The surface covered by this binder lay on a DUF4142 domain-containing protein from Asticcacaulis. It combined a greasy stretch near the target's N-terminus with a helical face of small and aliphatic side chains, bordered by lysines and arginines. The binder was a three-helix miniprotein of 68 residues.

Target sequence: MTFKHLMLAGGMLGLMAIARNVTRKGAGLTQKITPENLAGELRIIGNFQKRVGALAAEKSQREAVRGFARRMMDDHARLSQRLETIAINEGLWMPGVDLDGLRTSLADKLQRAPLSAFDALYLQTQDNAHNDAIALLEGFVAASEAGALKDFAEDALNQLIDHQSHIRDLMTTQPEDALAF

Starting binder: MAGITEEQFRAYVRAKGGDPEDDRSYPKFDRDLEEAYDNGELTPQELAAALVSIDELYEEAQERRARQ

Structure prediction before any mutation:
Amino acid sequence: MTFKHLMLAGGMLGLMAIARNVTRKGAGLTQKITPENLAGELRIIGNFQKRVGALAAEKSQREAVRGFARRMMDDHARLSQRLETIAINEGLWMPGVDLDGLRTSLADKLQRAPLSAFDALYLQTQDNAHNDAIALLEGFVAASEAGALKDFAEDALNQLIDHQSHIRDLMTTQPEDALAF
Amino acid sequence: MAGITEEQFRAYVRAKGGDPEDDRSYPKFDRDLEEAYDNGELTPQELAAALVSIDELYEEAQERRARQ
């Protein structure tokens, strides 16, 4: 059995893997999302966007992708600044680590990716990251009390939904045969 | 369809002689995927989806072992 048949069993060879159906962590299992958990996760997401945005701005051969990466760096930096102010005002603890293990692994893969696969990996990573962040924000907004953090989460949710629309447009405008010449 | 399912992941681990319940026995998925890509067996999109799903499956396996 070839590697491709083993890893993609079920006859799905050659299908485009544009959307990811990964289950959301923790939000549907056991616990409400606390303000500290939300703030900590969003801080790590902002750090991640800065890290992978810099990689994409340097390595992507498509201006549309480089422009998106710069947008992500700018938008997430502004969200992180607002979050820091709210966290200080409300006494929320946020983790001291820059990235968690998962995001470190993804950033390392992007750094090592062949240039021909870089955009696909970057956009897939971004789609999964935004899907997970949107789910987190939706869960928090639905369960949270009125206040500055809820108002922030609602605004962040709207921005990230727009980001994901942008990601998906970029994924559908990069066919393999257009690059085959 | 996207990525590698948990069923496919576990089947690959067994085929390589590992134990799906022990993340320390797992083969080097990233290298095998990258080699398949280099050999023309995967598109860039298929490689991307697989690499991302493998990271999540590894994290889940590590968390399961840590809870035991």
């Amino acid at each position: 059995m070839t590697f491709k048949h083993l890893m993609l069993a079920g006859g799905m060879l050659g299908l485009m893997a544009i959307a990811r159906n990964v289950t959301r962590k923790g939000a549907g299992l056991t616990q409400k999302i606390t303000p500290e958990n939300l703030a900590g996760e969003l801080r790590i997401i902002g750090n991640f966007q800065k890290r992978v945005g810099a990689l994409a701005a340097e390595k992507s051969q498509r201006e549309a992708v480089r422009g998106f990466a710069r947008r992500m760096m700018d938008d997430h930096a502004r969200l992180s600044q607002r979050l820091e102010t709210i966290a200080i005002n409300e006494g929320l603890w946020m983790p001291g680590v820059d990235l968690d293990g998962l995001r470190t692994s993804l950033a390392d893969k992007l750094q090592r990716a062949p240039l021909s696969a870089f955009d696909a990996l970057y956009l897939q990573t971004q789609d999964n990251a935004h899907n997970d962040a949107i789910a987190l924000l939706e869960g928090f907004v639905a369960a949270s009390e009125a206040g500055a953090l809820k108002d922030f989460a609602e605004d962040a949710l709207n921005q990230l939904i727009d980001h994901q629309s942008h990601i998906r447009d970029l994924m559908t405008t990069q066919p393999e045969d257009a690059l085959a010449f | 369809m996207a990525g590698i399912t948990e069923e496919q992941f576990r089947a690959y681990v067994r085929a390589k002689g590992g134990d799906p319940e022990d993340d320390r026995s797992y083969p080097k998925f990233d290298r095998d995927l990258e080699e398949a890509y280099d050999n023309g067996e995967l598109t860039p999109q298929e490689l991307a989806a697989a690499l991302v799903s493998i990271d999540e499956l590894y994290e889940e396996a590590q968390e399961r072992r840590a809870r035991q």

Every structure here was modelled, and computation, not experiment, decided whether a mutation strengthened, weakened or maintained binding.

At the start, the binder's I4, Q8, Y12, L33 and A36 gathered around the target's F3, L6 and M7. Its third helix ran along the target from A117 to N128, and several of its acidic residues paired with the target's K109 and K25. Each candidate was made from the baseline, the best design up to that point, and compared with it.

E59D: a better binder, by prediction. In the third helix, the glutamate had formed a salt bridge with the target's K25. The aspartate, one carbon shorter, lay against the target's L102 instead, and the pose shifted. The binder's I4 reached the target's F3, while its L51 lost a backbone hydrogen bond and its D55 left L102. The benefit may have come from this overall reseating. E59D entered the baseline.

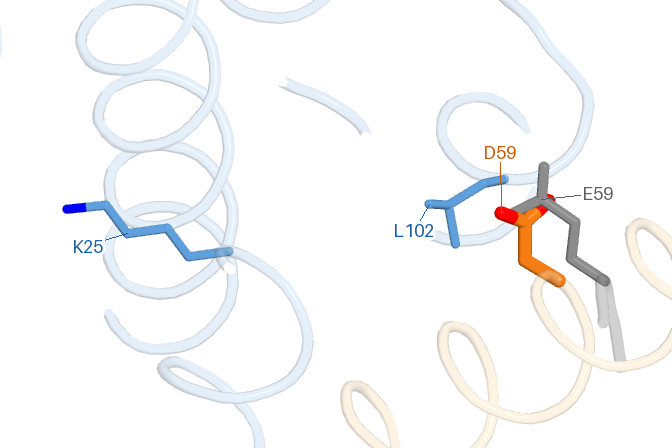
E59D near the target's K25 and L102, with the old side chain gray, the new one orange and target residues blue. In every panel, a dashed line is a polar contact in that particular model; the text goes by what most predictions agree on, which may be fewer bonds.

Q45K probably left the binder holding the target less tightly. Early in the third helix, the glutamine had rested on the target's A120, whereas the lysine lay against the target's Q174 and E176. Placing a positive charge near a glutamate apparently did not repay the lost packing, and Q45 stayed.

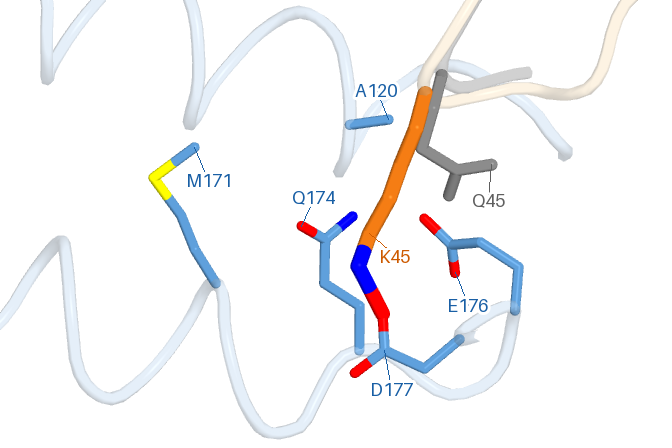
Q45K with the target's A120, Q174 and E176.

For A49L, the computed call was no difference. This third-helix alanine had only grazed the target's Q124, and leucine was long enough to pack against it. Elsewhere, the binder's Q8 left the target's M7 and its E56 lost a salt bridge to the target's R20, perhaps cancelling the gain. The mutation was not kept.

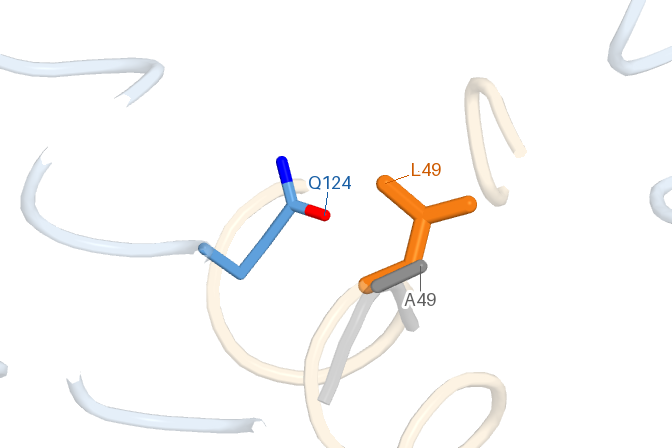
A49L beside the target's Q124.

After Q45T, predicted binding deteriorated. Threonine gave up the target's A120 and hydrogen-bonded to its E176. The binder's Q8 gained the target's M12, but its E56 again lost the bridge to R20. Two chemically different replacements had now abandoned A120 and fared worse, suggesting that this contact was worth more than one with E176. Glutamine was retained.

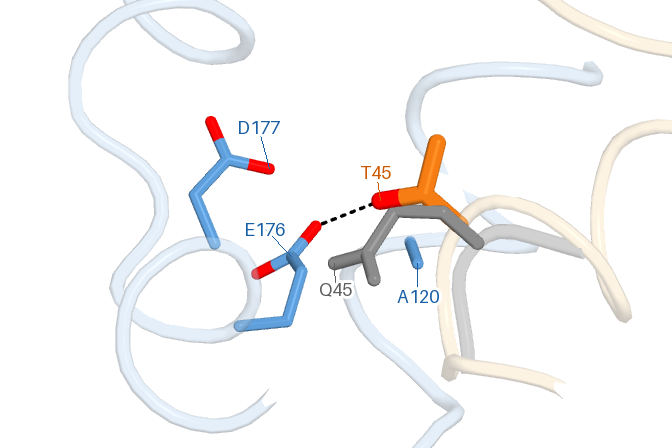
Q45T with the target's A120, E176 and D177.

P44D, A48I and A49T together: a far worse binder in the model. The three original residues had faced the target's A117, A120, L121 and Q124 from the third helix. The candidate could not be placed reliably, so its new contacts were unknown. A charge or a branched side chain may have suited this close, largely nonpolar fit poorly, but no single mutation could be blamed. All were discarded.

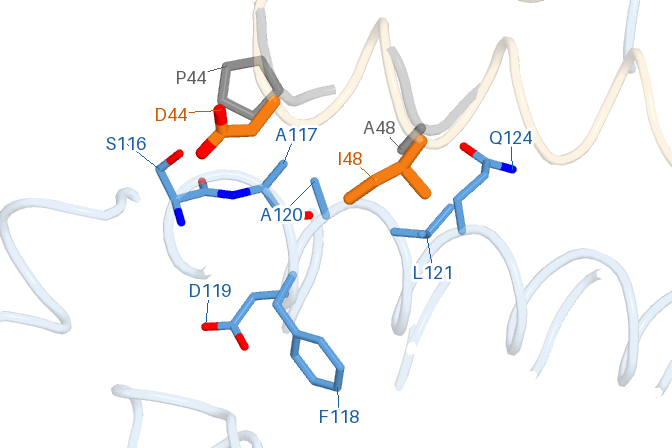
A48I and P44D, with the candidate laid onto the earlier pose near the target's A117, A120 and L121.

The combination of L47F, A49V and L51M probably tightened the binder's hold. Within the third helix, phenylalanine packed against the target's A117, which leucine had only brushed, and valine reached the target's A19 and Q124. Methionine stayed on the target's K109 and made a backbone hydrogen bond to it, though it let go of L121. The binder's L42 also met the target's K4. Fuller hydrophobic packing was a plausible cause, but the credit belonged to the set, and all three were carried forward.

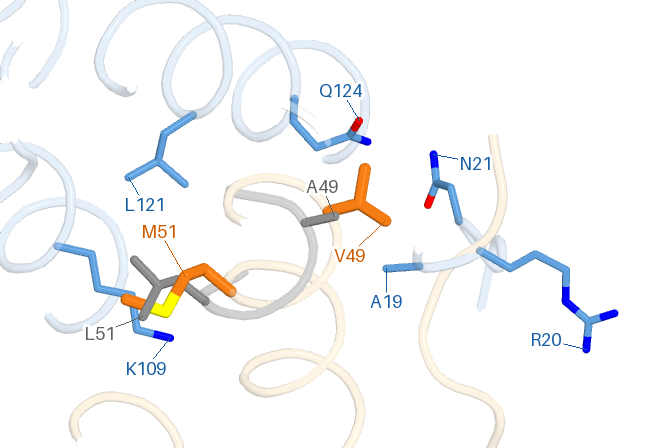
L51M and A49V among the target's A19, K109, L121 and Q124.

S53A drew a prediction of no difference. Neither serine nor alanine made a lasting contact with the target from this third-helix position. Although the pose moved, removing a hydroxyl with no partner across the interface seemed to cost nothing. The baseline kept serine.

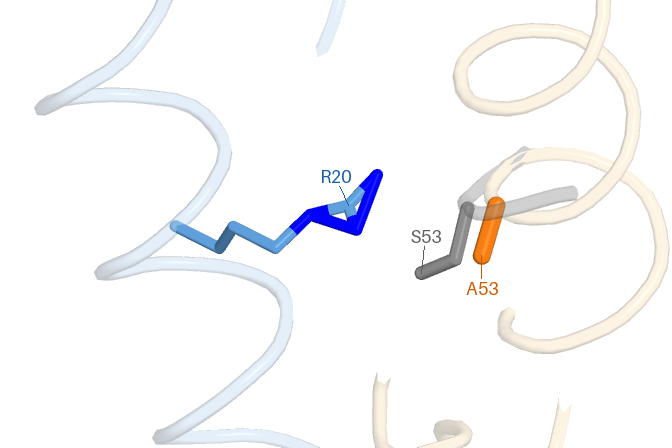
S53A near the target's R20.

Modelled binding after A48M deteriorated sharply. The third-helix alanine had nestled against the target's A120, L121 and Q124, and with methionine no trustworthy pose emerged. A methyl group lets two helices approach closely, and a longer side chain probably held them apart. That reading also fitted the earlier candidate containing isoleucine here. A48 remained.

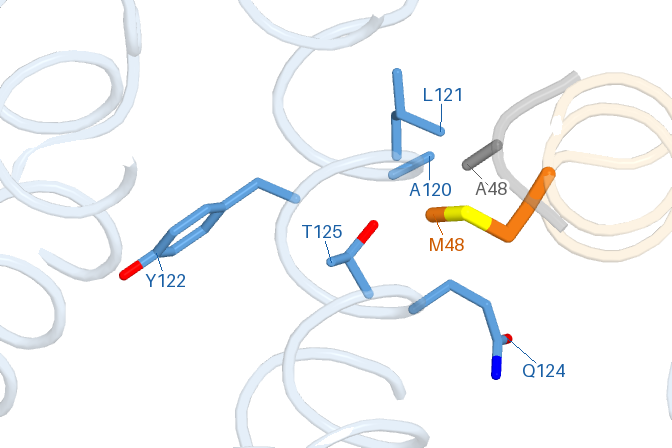
A48M facing the target's A120, L121 and Q124.

Q8E, Y12S and V52G together: a much worse binder, as computed. In the first helix, glutamate packed on the target's M12 where glutamine had made only glancing contacts, and serine kept the target's F3 but lost the tyrosine's reach to L6 and M7. In the third helix, valine had lain against the target's L106, Q124, T125 and N128, while glycine scarcely reached N128.

The pose shifted, bringing the binder's R31 near the like charge of the target's R112 and breaking contacts made by the binder's L42 and M51. Stripping side chains from two packing sites probably did the damage, though the effects were not separated. None was adopted.

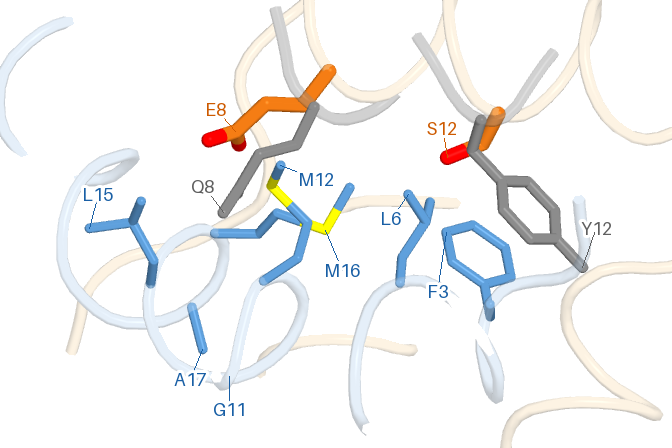
Q8E and Y12S near the target's F3, L6 and M12.

In all likelihood, P44W left the binder attached far less tightly. Proline had sat against the target's A117 at the start of the third helix, where its compact ring also suited the backbone. The tryptophan candidate had no dependable pose. Since both tryptophan and the earlier aspartate had accompanied large losses, proline's particular shape may have mattered, and it stayed.

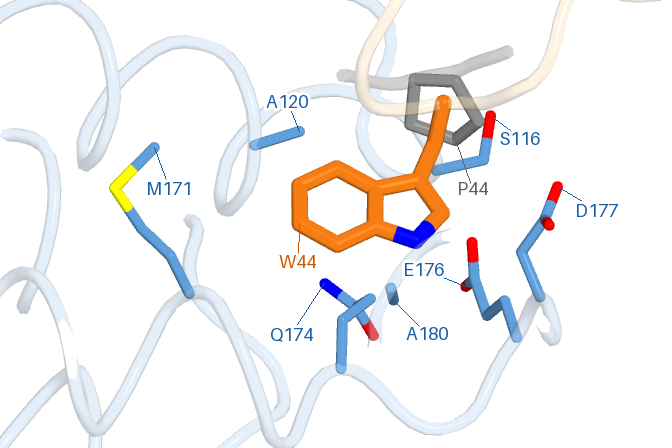
P44W near the target's S116, A120 and E176.

For K16R, Y37R and E41R together, the model's call was far worse. The binder's K16, in the first helix, had no regular partner. Its Y37, in the second, had packed on the target's P114 and A117 and hydrogen-bonded to S116, while its loop residue E41 had made a backbone hydrogen bond to the target's K4. No convincing complex was found. Losing the aromatic ring or adding positive charge near basic target residues could each have contributed, and the set was dropped.

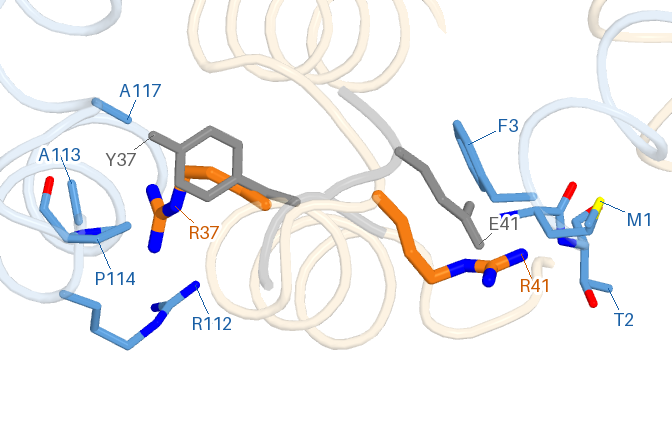
E41R and Y37R, with the candidate laid onto the earlier pose beside the target's F3, R112, P114 and A117.

Predicted binding after V49L remained comparable. Leucine kept the target's Q124 and exchanged A19 for M12. As the pose adjusted, the binder's E41 packed against the target's K4, while its L42 and E46 lost their contacts with that lysine. Position 49 seemed to have room for a larger side chain without rewarding it, so valine stayed.

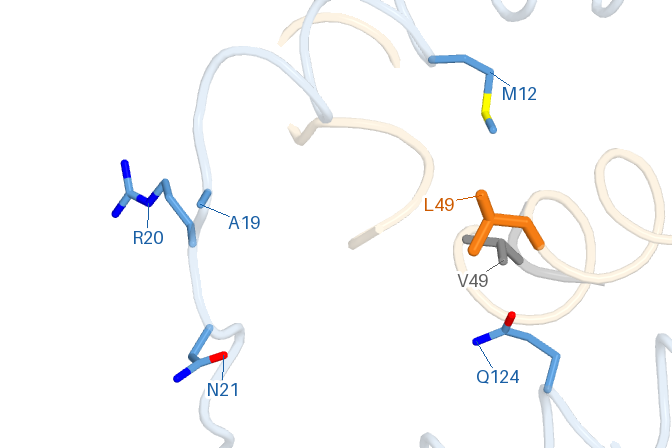
V49L with the target's M12, A19 and Q124.

E34Q: no change in expected binding. The second-helix glutamate had formed a salt bridge with the target's R112, and the neutral glutamine leaned on the target's P114 instead. Exposed ion pairs often contribute little because water competes for both partners, which may explain the even trade. E34 was retained.

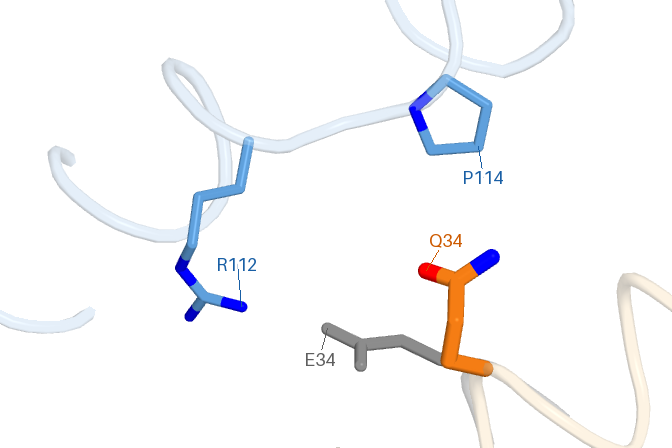
E34Q with the target's R112 and P114.

E46D probably left the binder holding on just as tightly. The shorter acid, early in the third helix, lost the salt bridge to the target's K4 and only skimmed its M12. In the shifted pose, the binder's E41 traded its hydrogen bond with K4 for packing, and its L42 moved off K4. The contacts around this lysine appeared adaptable, and the baseline stood.

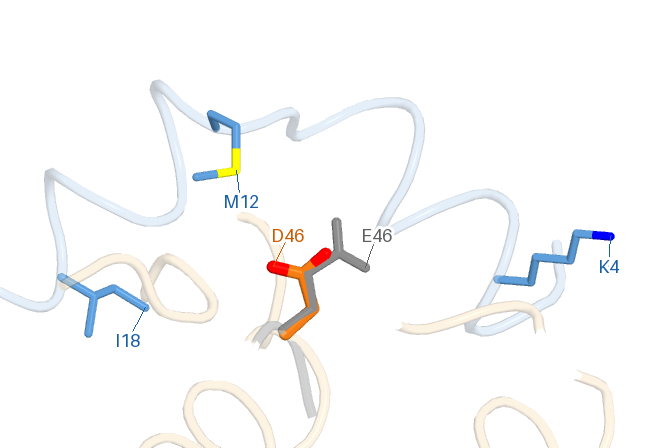
E46D with the target's K4 and M12.

For P27E, the computed call was better. Neither residue at this second-helix position held any steady contact with the target. The gains came elsewhere: the binder's K16 packed on the target's L6, its F29 on M7, and its E41 hydrogen-bonded to the backbone of F3. Removing proline may have let the helix settle differently, or the negative charge may have suited a basic surface, but the contacts did not establish the cause. P27E joined the baseline.

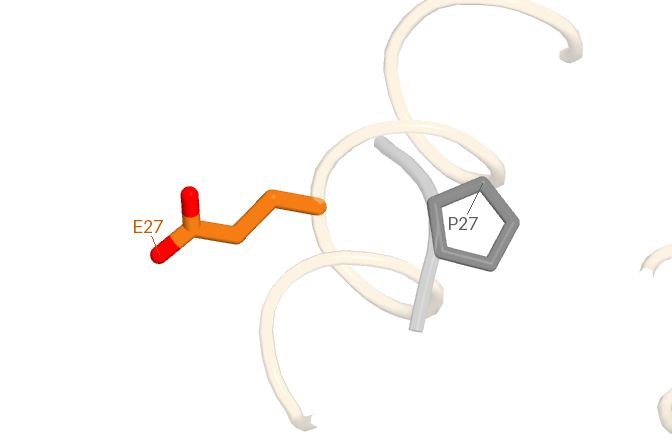
P27E, with the old binder laid onto the new pose and no target residue close enough to be drawn.

Following A2T, modelled binding stayed comparable. In the binder's N-terminal loop, alanine had packed on the target's L15, whereas threonine only brushed the target's M16 and R20. A contact between two loops was probably too loose to matter much. The mutation was set aside.

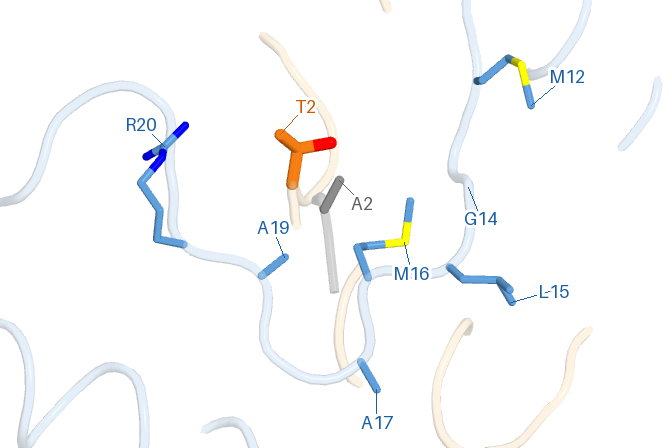
A2T near the target's L15, M16 and R20.

V49I: no change in predicted binding. Isoleucine rested on the target's Q124 just as valine had, and the binder's E41 lost its packing on the target's T2. As with leucine, the extra carbon brought no evident benefit, and valine remained.

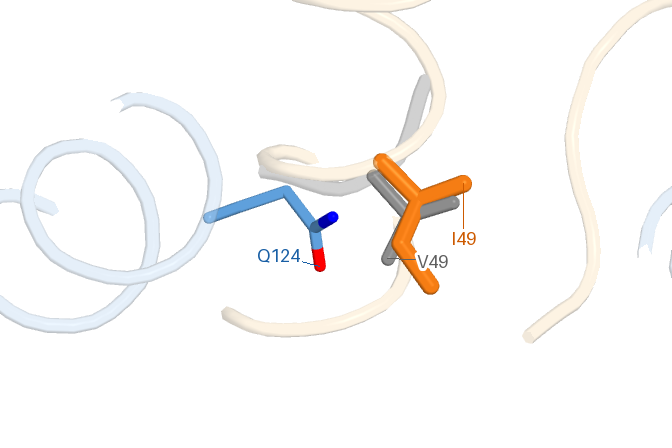
V49I beside the target's Q124.

F29S probably left the strength of binding about the same. The second-helix phenylalanine had touched the target's F3 and M7, and serine kept only F3. The pose shifted: the binder's Y12 moved from the target's M7 toward M1 and T2, its I4 gained F3, and its K16 and A36 lost their contacts. The target's N-terminal stretch seemingly allowed more than one packing arrangement. F29 was kept.

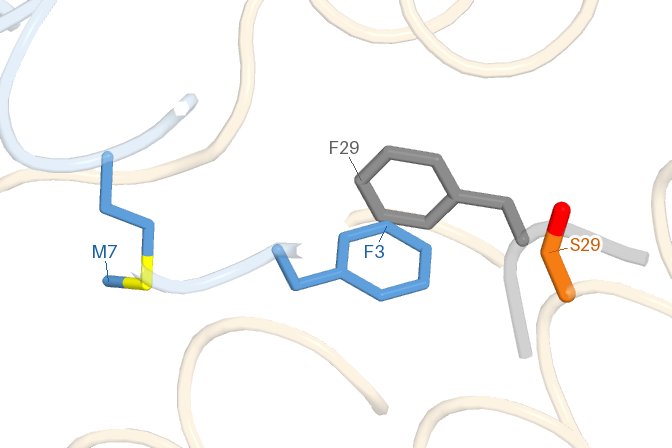
F29S with the target's F3 and M7.

The best design overall carried P27E, L47F, A49V, L51M and E59D. It was predicted to bind far better than the starting design, with a confidently modelled interface.

Final binder: MAGITEEQFRAYVRAKGGDPEDDRSYEKFDRDLEEAYDNGELTPQEFAVAMVSIDELYDEAQERRARQ

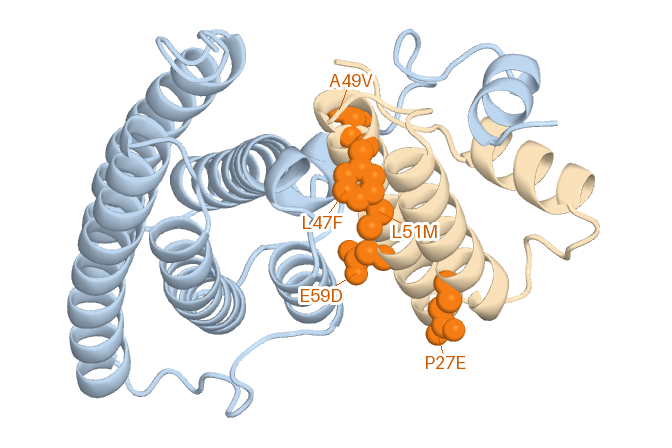
The final complex, with the target pale blue, the binder pale orange and the side chains that differ from the start as orange spheres.

Against this target, the predictions favored a close-fitting third helix, with compact P44 and A48 facing the target's A117, A120 and L121, and glutamine retained at binder position 45. Around them, the binder's F47, V49, M51 and V52 supplied hydrophobic packing, with valine, leucine and isoleucine all serving at 49. The binder's aromatic Y12 covered the target's F3, L6 and M7, and its Y37 covered P114 and A117, although neither these two nor V52 had been tested alone.

Acidic side chains suited the basic border, where the binder's D30 and D55 paired with the target's K109 and its D59, in the final model, with K25. The salt bridges from binder positions 34 and 46 were individually dispensable, while glutamate at 27 helped without touching the target. The models argued most clearly against bulk at binder positions 44 and 48 and, on the evidence of combined mutations, against stripping down the packing residues or introducing arginines at 37 and 41.